# A nanobody against a Corynebacterium belfantii substrate-binding protein

The target is the substrate-binding protein of an ABC transporter from Corynebacterium belfantii, and the sequence used here may be only one domain of it. Proteins of this family capture nutrients and hand them to a membrane transporter.

Target sequence: MRDDLKTRGEKVPAEQRPSAYVGGFLSKGHTGSRGTHGAYPPLAAIGANNVAAPAGNKAVTVDIEDLVNWNPDVVFLTASNMNMIRDDVAARPQLYDEVAAFHNGKLYSQLPYNFYGANSEIAIADAYYAGTVLAPEAFSDIDPVKKFDEITELFLGKKLYADFEAAGLTFGKVEL

The binder is a nanobody (VHH) of 112 residues.

Starting design: EVQLVESGGGLVQAGGSLRLSCVASGITLGNGFNAWYRQPPGNERDWVATILAEHTFYADSVKGRFTVSRDNAKNTLYLQMNSLEPEDTATYYCWDAKNNIWGQGTLVTVSS

Here is the predicted structure of the unmutated complex.
């Protein structure tokens, strides 16, 4: 699956790849969307242009000014941290409106991939979904829900998307 | 108000057992996605166990010794901890994935 993700991501020339950011990565404190990861594995797996790469290879909180300056085309937000994300945006509406992805509603979910250990299977599923958003032609045959169930069935012996959905953890466009 | 409140921690000898409880209020745990984490003194928070609907998952370090369960009639998440070792010393937190809500934690100290 990692080789398939890499091959599909390479179909988009580097200069045509939209810039991307993952937010809501940290749950500690009131970081909201400012919790990010410069080497976020789902984005790395598809060769995405992660604007937070200068922040390093660990989960960190960044300043809102960094996010404004990076100005990503697309933002991914972790589904498990949506309340804190909404609060953070509501506290700084003018600053978030300066970020093109927030202004234009280019906000999409990611499922947490480390809430039952370091689980590469969920990260792979997140990468496939991110690919359908960032490179829709290269991922045109991918149904993210079916792919999630294929991956969880293969690695964990069970199709788990319906259980994730019942727990409020879904792939999709995020409305703030 | 939405809260998770842990209880049942304390001092226990190695080889002993404890049962932690996490009572939810303001939300219904149901068939949801809930977990126990622990934070050893001076360390980062580590994942311990997860329950998702009827499925359970465990960190390798606790597999076979710990059991996570949920009682929906009491809206309570449990962690049964058996064969405790000094390395299990930590503050234990319960977590609700949907709302990203953590409890205040309950301290477990395992003495040799």
């Amino acid at each position: 699956m990692r080789d398939d993700l890499k091959t599909r991501g390479e179909k988009v020339p580097a200069e045509q790849r939209p810039s991307a950011y993952v937010g809501g990565f940290l749950s500690k404190g009131h970081t909201g969307s400012r919790g990010t990861h410069g080497a976020y594995p789902p984005l790395a797996a598809i060769g995405a242009n992660n604007v937070a790469a200068p922040a390093g290879n660990k989960a960190v909180t960044v300043d809102i000014e960094d996010l404004v300056n990076w100005n990503p085309d697309v933002v991914f937000l972790t589904a498990s941290n949506m309340n804190m994300i909404r609060d953070d945006v509501a506290a700084r509406p003018q600053l978030y409106d300066e970020v093109a992805a927030f202004h234009n509603g280019k906000l999409y979910s990611q499922l947490p991939y480390n809430f039952y250990g370091a689980n590469s299977e969920i990260a792979i599923a997140d990468a496939y979904y991110a690919g359908t958003v960032l490179a829709p032609e290269a991922f045109s045959d991918i149904d993210p829900v079916k792919k999630f169930d294929e991956i969880t069935e293969l690695f964990l012996g069970k199709k788990l998307y319906a259980d994730f959905e019942a727990a409020g953890l879904t792939f999709g466009k995020v409305e703030l | 108000e939405v809260q998770l409140v842990e209880s049942g921690g304390g001092l226990v000898q190695a080889g002993g057992s404890l049962r932690l409880s996490c009572v939810a209020s303001g939300i219904t745990l149901g068939n949801g996605f809930n977990a126990w984490y622990r934070q050893p003194p001076g360390n980062e928070r580590d994942w311990v166990a997860t329950i998702l609907a009827e499925h359970t998952f465990y960190a390798d370090s606790v597999k076979g010794r710990f059991t996570v369960s949920r009682d929906n009639a009491k809206n309570t998440l449990y962690l049964q901890m058996n064969s405790l070792e000094p390395e299990d010393t930590a503050t234990y937190y319960c977590w609700d994935a949907k709302n990203n809500i953590w409890g205040q934690g309950t301290l477990v100290t395992v003495s040799s």

The site combines loops and helices. Target loops supply L26, A79 to N81, P112, N114 to G117, K158, L160, G168 and L169, while helices supply N83, L156, D163, F164, A166 and A167. Both chains are numbered sequentially, with no antibody numbering scheme.

Every structure and every effect on binding here is a computational prediction, not an experimental measurement. Each design is made from the incumbent, the best design so far, and compared with it. The first incumbent is the starting design, which the modelling cannot place on the target with confidence.

## The CDR2 loop

The first design combines L52→N and H55→N in the binder's CDR2, and the pair is expected to hurt binding. One mutation trades a hydrophobic side chain for a polar amide, and the other replaces an imidazole ring with the same amide. The nanobody has no reliable placement before or after, so contacts cannot explain the decline or divide it between the two. Neither is kept.

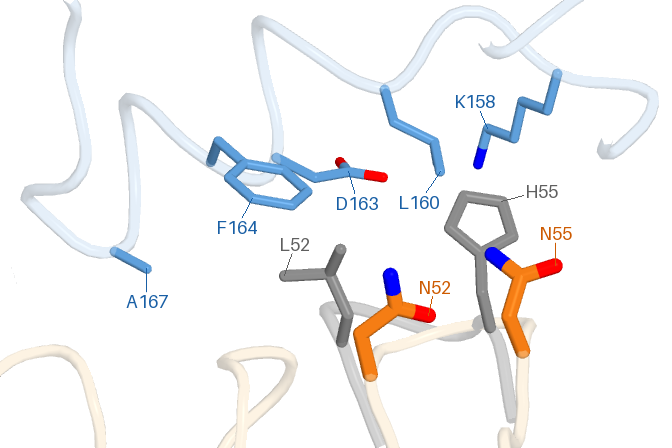
L52→N and H55→N near target K158, L160, D163, F164 and A167, with old side chains in gray, new ones in orange and target residues in blue. The close-ups each come from a single predicted structure, whose polar contacts are dashed; the text goes by what most predictions agree on, which may be fewer bonds.

A53→V, in the same loop, is predicted to leave binding about where it is. Valine adds a little branched hydrophobic bulk, but the binder's position stays uncertain and there are no dependable contacts to compare. The starting design remains the incumbent.

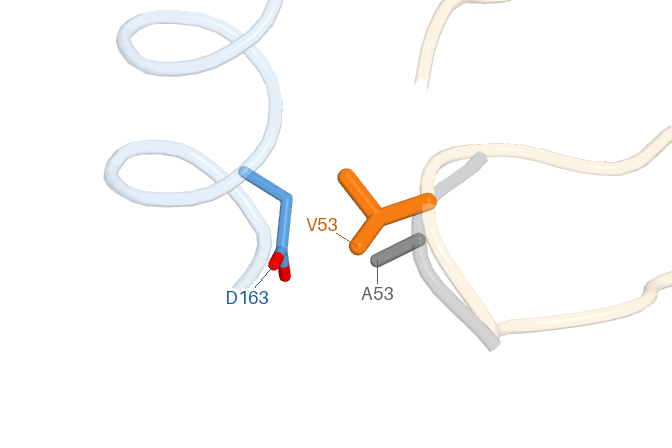
The binder's A53→V mutation, shown with target D163.

## Positions 33 and 57

F33→L, in CDR1, is predicted to boost binding greatly. With phenylalanine the complex has no well-defined arrangement; with leucine it settles, and the binder's L33 lies against target F115, F164 and L169. These residues form a hydrophobic patch where a nonpolar side chain can be shielded from water. Phenylalanine is nonpolar too, so the likely distinction is fit, with the smaller, more flexible leucine nesting where a rigid ring cannot. This design becomes the incumbent.

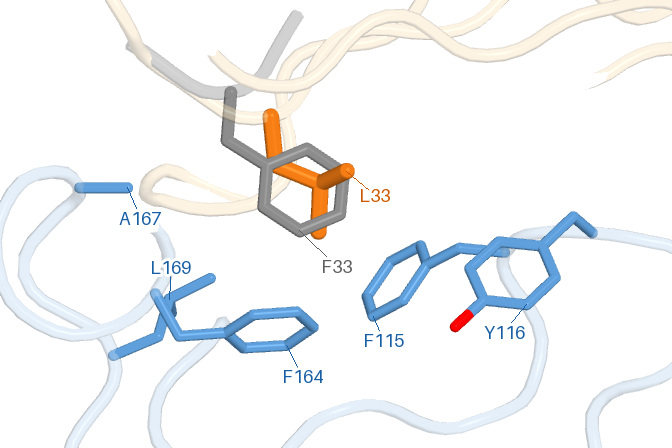
F33→L on the binder, with target F115, Y116, F164, A167 and L169.

Changing the CDR2 residue F57→M is expected to reduce affinity sharply. In the incumbent, the binder's F57 rests on target L156, whereas the methionine design cannot be confidently positioned at all. Methionine preserves hydrophobic character but gives up the flat, rigid ring, which suggests that shape matters here as well as greasiness. F57 stays.

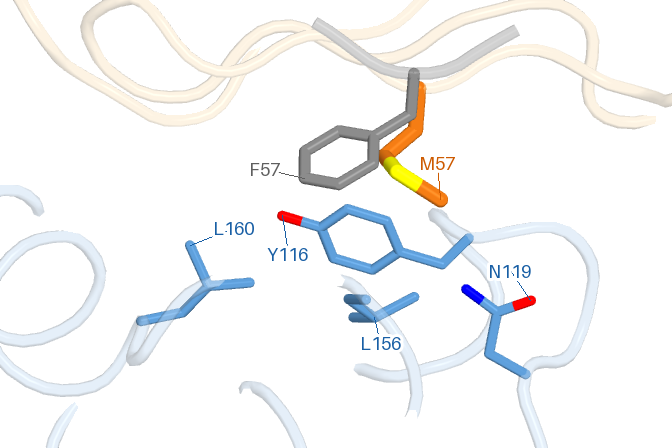
F57→M on the binder, with target Y116, N119, L156 and L160.

## CDR3 and the target loops

The CDR3 mutation A97→Y is expected to hurt binding. The binder's alanine only grazes target S80 and L169, and tyrosine makes fuller contact, against P112 and L169. Elsewhere, however, the binder's W47 and T50 both lose their hydrogen bonds to the backbone of target F115. A plausible reading is that the large ring finds room by nudging the nanobody off that loop, at a cost greater than the new packing repays. The mutation is dropped.

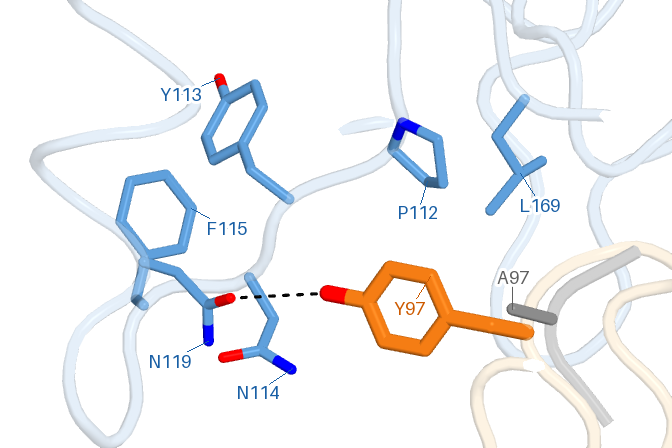
A97→Y on the binder, with target P112, Y113, N114, F115, N119 and L169.

At the same position, A97→V is expected to enhance affinity. Valine replaces alanine's glancing contacts with packing against the ring of target P112, and the hydrogen bonds to the F115 backbone survive. Taken together, the three residues tried suggest a small hydrophobic space that alanine underfills and tyrosine overfills. V97 joins L33 in the incumbent.

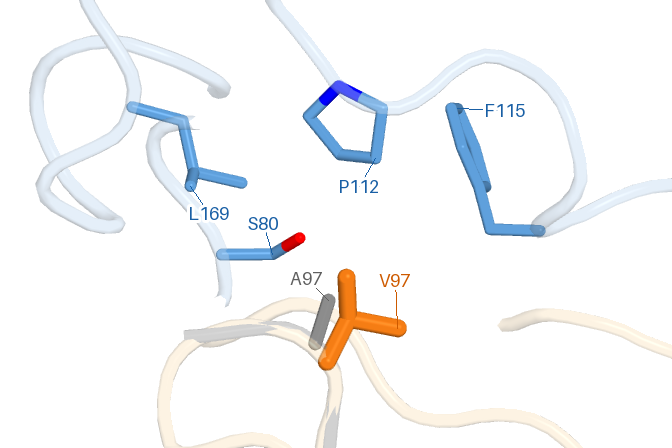
A97→V on the binder, with target S80, P112, F115 and L169.

Further along CDR3, N100→I is predicted to diminish binding severely. The binder's asparagine forms a hydrogen bond with target N81, and with isoleucine the complex no longer takes a dependable pose. Isoleucine is similar in size, but its side chain can neither donate nor accept a hydrogen bond, and its branching near the backbone can restrict a loop's shape. Either difference could matter at this partly polar edge of the site. The incumbent keeps N100.

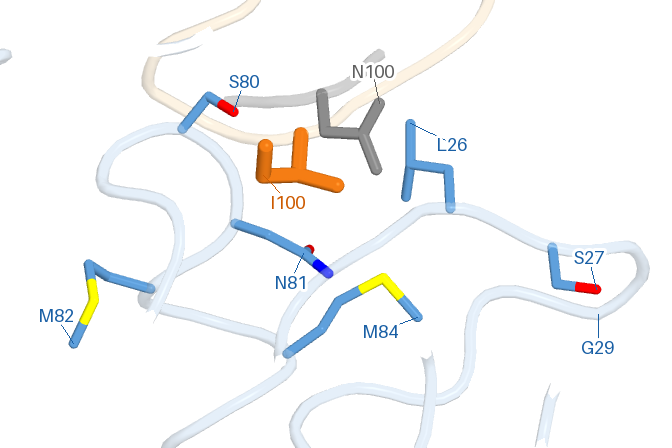
N100→I on the binder, with target L26, S27, G29, S80, N81, M82 and M84.

## Around target L156, K158 and D163

G30→K in CDR1 and H55→N in CDR2, made together, are expected to help binding. Binder position 30 has no consistent contact with the target as either glycine or lysine. At position 55, histidine lies against target K158 and L160 and hydrogen-bonds to D163; asparagine gives up that packing but bonds to both K158 and D163. An amide suits such a pair, since its oxygen can accept from lysine while its nitrogen donates to aspartate. The binder's N100 also gains packing against target L26.

The amide is an appealing explanation, but neither mutation is tested alone, so the gain belongs to the pair. H55→N also appeared in the unfavorable first design, with a different partner mutation and before L33 and V97 were present. Both K30 and N55 are carried forward.

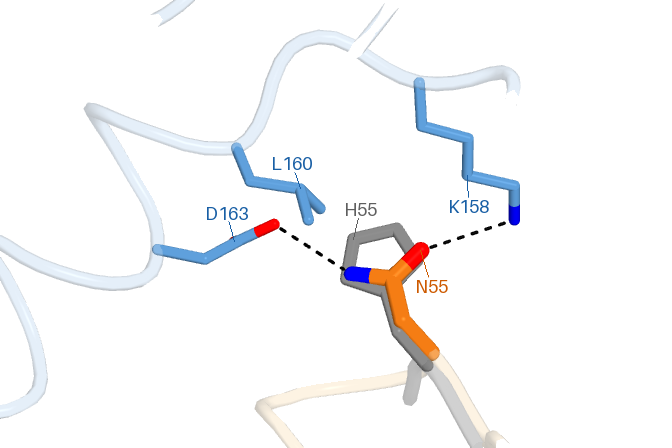
H55→N on the binder, with target K158, L160 and D163.

With F57→N, predicted binding falls steeply. The binder's F57 now only brushes target L156 and L160, yet replacing it with asparagine leaves the nanobody without a trustworthy placement. A small polar amide is a poor match for leucines, but such light contacts hardly explain so large a loss. Since methionine has a similar effect, the ring may also help hold the binder's own surface in shape. F57 is retained.

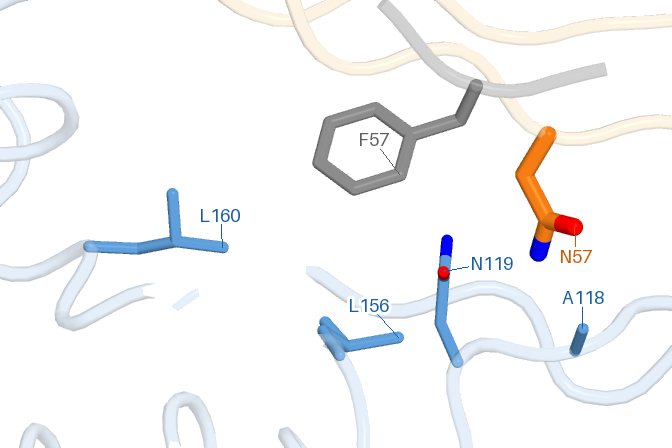
F57→N on the binder, with target A118, N119, L156 and L160.

## The hydrophobic patch and the surrounding loops

L33→W is expected to reduce affinity by a wide margin. The binder's tryptophan still meets target F115, F164 and L169, as leucine does, and reaches P112 as well, so no missing contact accounts for the result. Both aromatic residues tried here fare far worse than leucine, which points to a patch with limited room for a ring. Touching more of the target does not guarantee a better fit, and L33 stays.

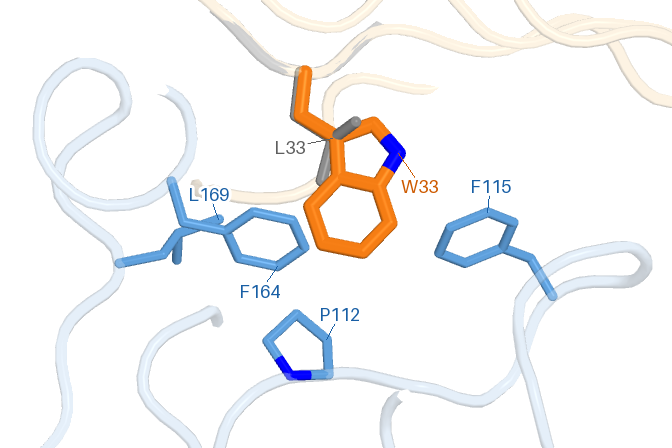
L33→W on the binder, with target P112, F115, F164 and L169.

Shortening an acidic CDR2 side chain with E54→D makes no appreciable difference to predicted affinity. The charge is conserved, and neither residue engages the target in a sustained way. The binder's F57 picks up packing against target Y116, but this brings no evident benefit. The incumbent is unchanged.

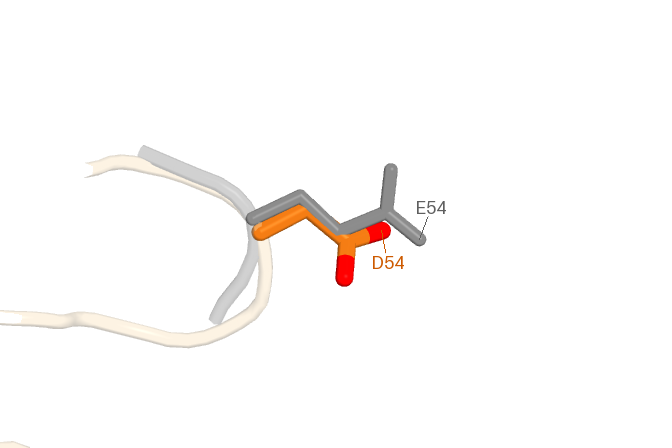
E54→D on the binder, with no target residue near enough to be drawn.

T56→L, also in CDR2, is expected neither to help nor to hurt. Although it sits between the binder's N55 and F57, this position makes no lasting target contact as threonine or leucine. The added hydrophobic surface apparently has nothing to bury itself against, and the mutation is not adopted.

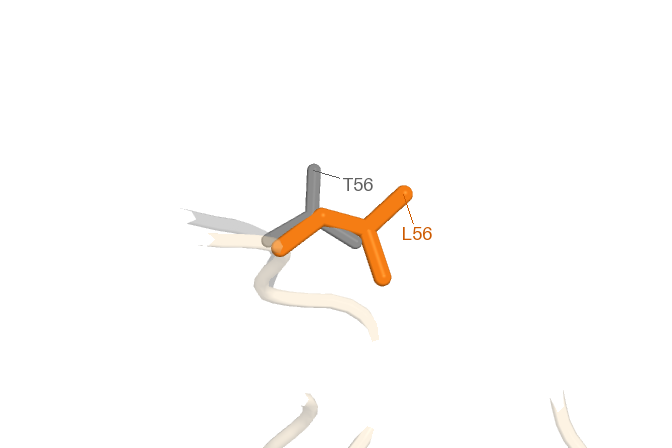
T56→L on the binder, with no target residue close enough to appear.

In CDR1, N34→H leaves computed binding essentially level. Neither asparagine nor histidine holds a contact with the target, even though the adjacent L33 sits on the hydrophobic patch. Neighbors in a sequence often point in different directions, which probably accounts for the contrast. The incumbent keeps N34.

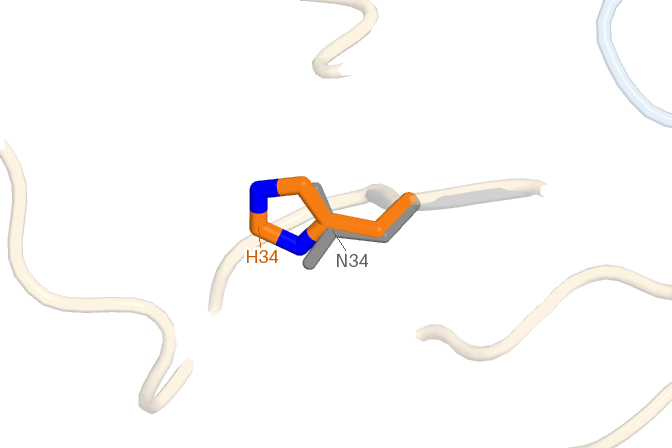
N34→H on the binder, with no target residue within drawing range.

## The backbone of target F115

T50→I, at the base of CDR2, is predicted to diminish binding. The binder's threonine both packs against target F115 and hydrogen-bonds to its backbone. Isoleucine keeps the packing and extends it to Y116, but it lacks a hydroxyl and the bond disappears. Meanwhile the binder's framework residue Y37 shifts its hydrogen bond from the backbone of target N114 to that of F115.

The switch may partly satisfy the backbone that threonine has vacated, but it leaves N114 without that partner. As with A97→Y, extra packing seems not to make up for lost bonds to this loop. T50 is kept.

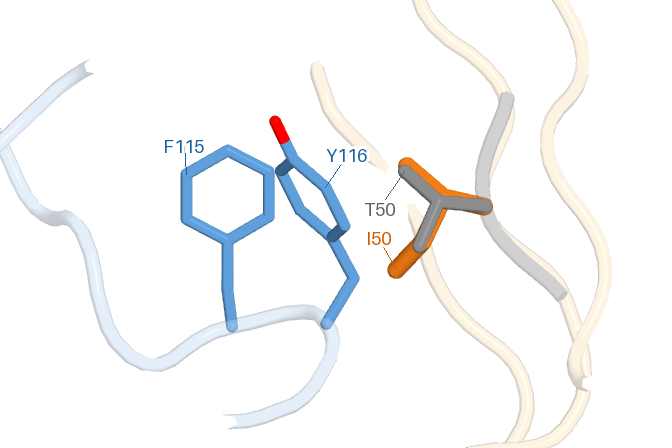
T50→I on the binder, with target F115 and Y116.

## The CDR1 and CDR2 margins

Pairing N34→H with A53→G is predicted to have little effect on binding. Binder position 34 again stays clear of the target. The binder's A53 rests against target D163, and glycine, lacking the methyl group, loses that contact. Because N34→H is neutral alone, the result suggests that this small contact contributes little. Neither mutation is carried forward.

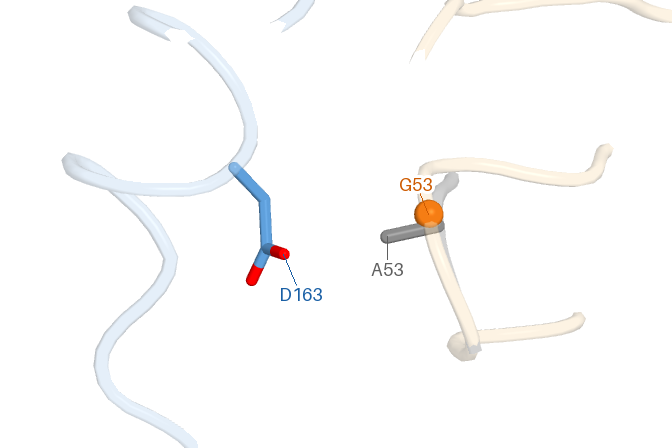
A53→G on the binder, with target D163.

T28→S together with N34→H, both in CDR1, also leaves expected affinity much the same. Serine keeps threonine's hydroxyl and drops its methyl, and neither binder position has a persistent target contact before or after. Modest polar exchanges appear to be tolerated at these positions without offering anything. The incumbent stands.

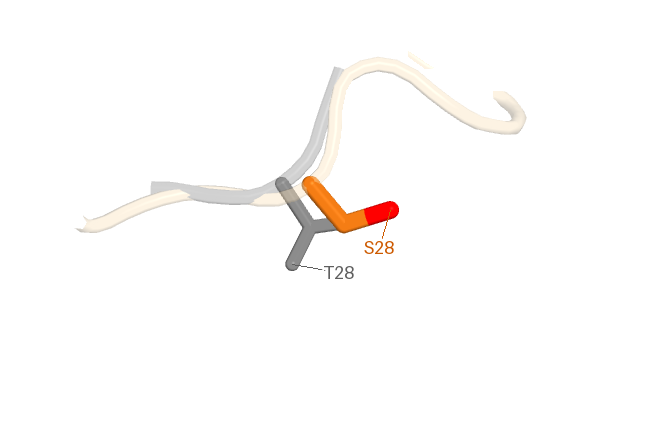
T28→S on the binder, with no target residue close enough to be shown.

The combination of G32→D in CDR1 and F57→Y in CDR2 is expected to hurt binding badly. Binder position 32 just skims target A167 as either glycine or aspartate. At position 57, tyrosine trades phenylalanine's faint contacts with target L156 and L160 for packing on Y116.

These contacts do not explain the size of the loss. Aspartate could strain a loop that relies on glycine's flexibility, or bring unwelcome charge toward the helix carrying target D163; the tyrosine hydroxyl could instead force the ring to move. Neither mutation is tested alone, so the blame cannot be assigned, and both are discarded.

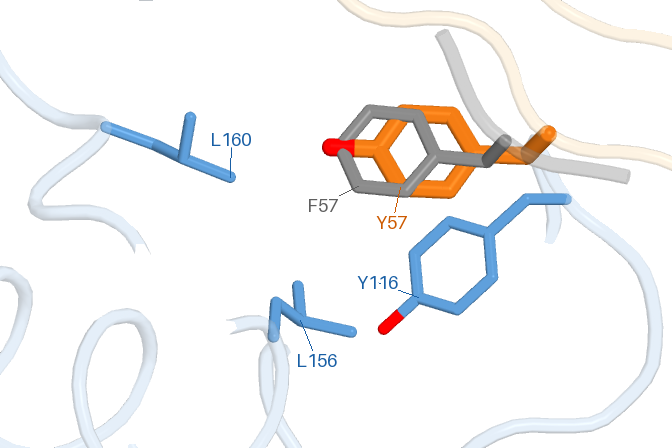
F57→Y on the binder, with target Y116, L156 and L160.

## The complex as a whole

The best design overall carries G30→K, F33→L, H55→N and A97→V. It is predicted to bind far better than the starting design, although confidence in its modelled interface is only moderate.

Final design: EVQLVESGGGLVQAGGSLRLSCVASGITLKNGLNAWYRQPPGNERDWVATILAENTFYADSVKGRFTVSRDNAKNTLYLQMNSLEPEDTATYYCWDVKNNIWGQGTLVTVSS

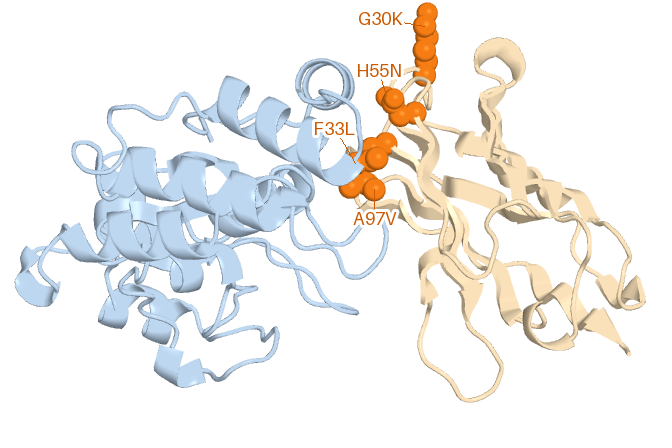
The whole final complex, with the target in pale blue, the binder in pale orange and the side chains that differ from the start as orange spheres.

## What this target wants from a binder

The predictions favor a closely fitted hydrophobic center built around target F115. Binder position 33 does best with a medium aliphatic side chain, leucine, against target F115, F164 and L169, and position 97 with a compact valine against P112. The binder's W95 adds packing on F115, L52 on D163 and F164, K98 on G168 and L169, and N31 on A166, though none of these is varied alone.

The models also favor polar partners for the target's backbone: the binder's Y37 bonds to N114, and W47 and T50 to F115, with W47 also covering Y116 and G117. A small hydroxyl-bearing residue suits position 50. At the edges, asparagine is preferred to isoleucine at binder position 100, near target L26 and N81, while asparagine at 55 bridges target K158 and D163, its benefit seen only alongside K30. Phenylalanine is worth preserving at binder position 57 despite its light contacts.

The changes predicted to cost affinity are large aromatic rings at binder positions 33 and 97, isoleucine in place of the polar residues at 50 and 100, and loss of the ring at 57. G32→D with F57→Y is also best avoided, while the substitutions tried at 28, 34, 53, 54 and 56 make little computed difference. Throughout, the predictions favor side chains that fill the available space while leaving the hydrogen bonds to the target's F115 loop intact.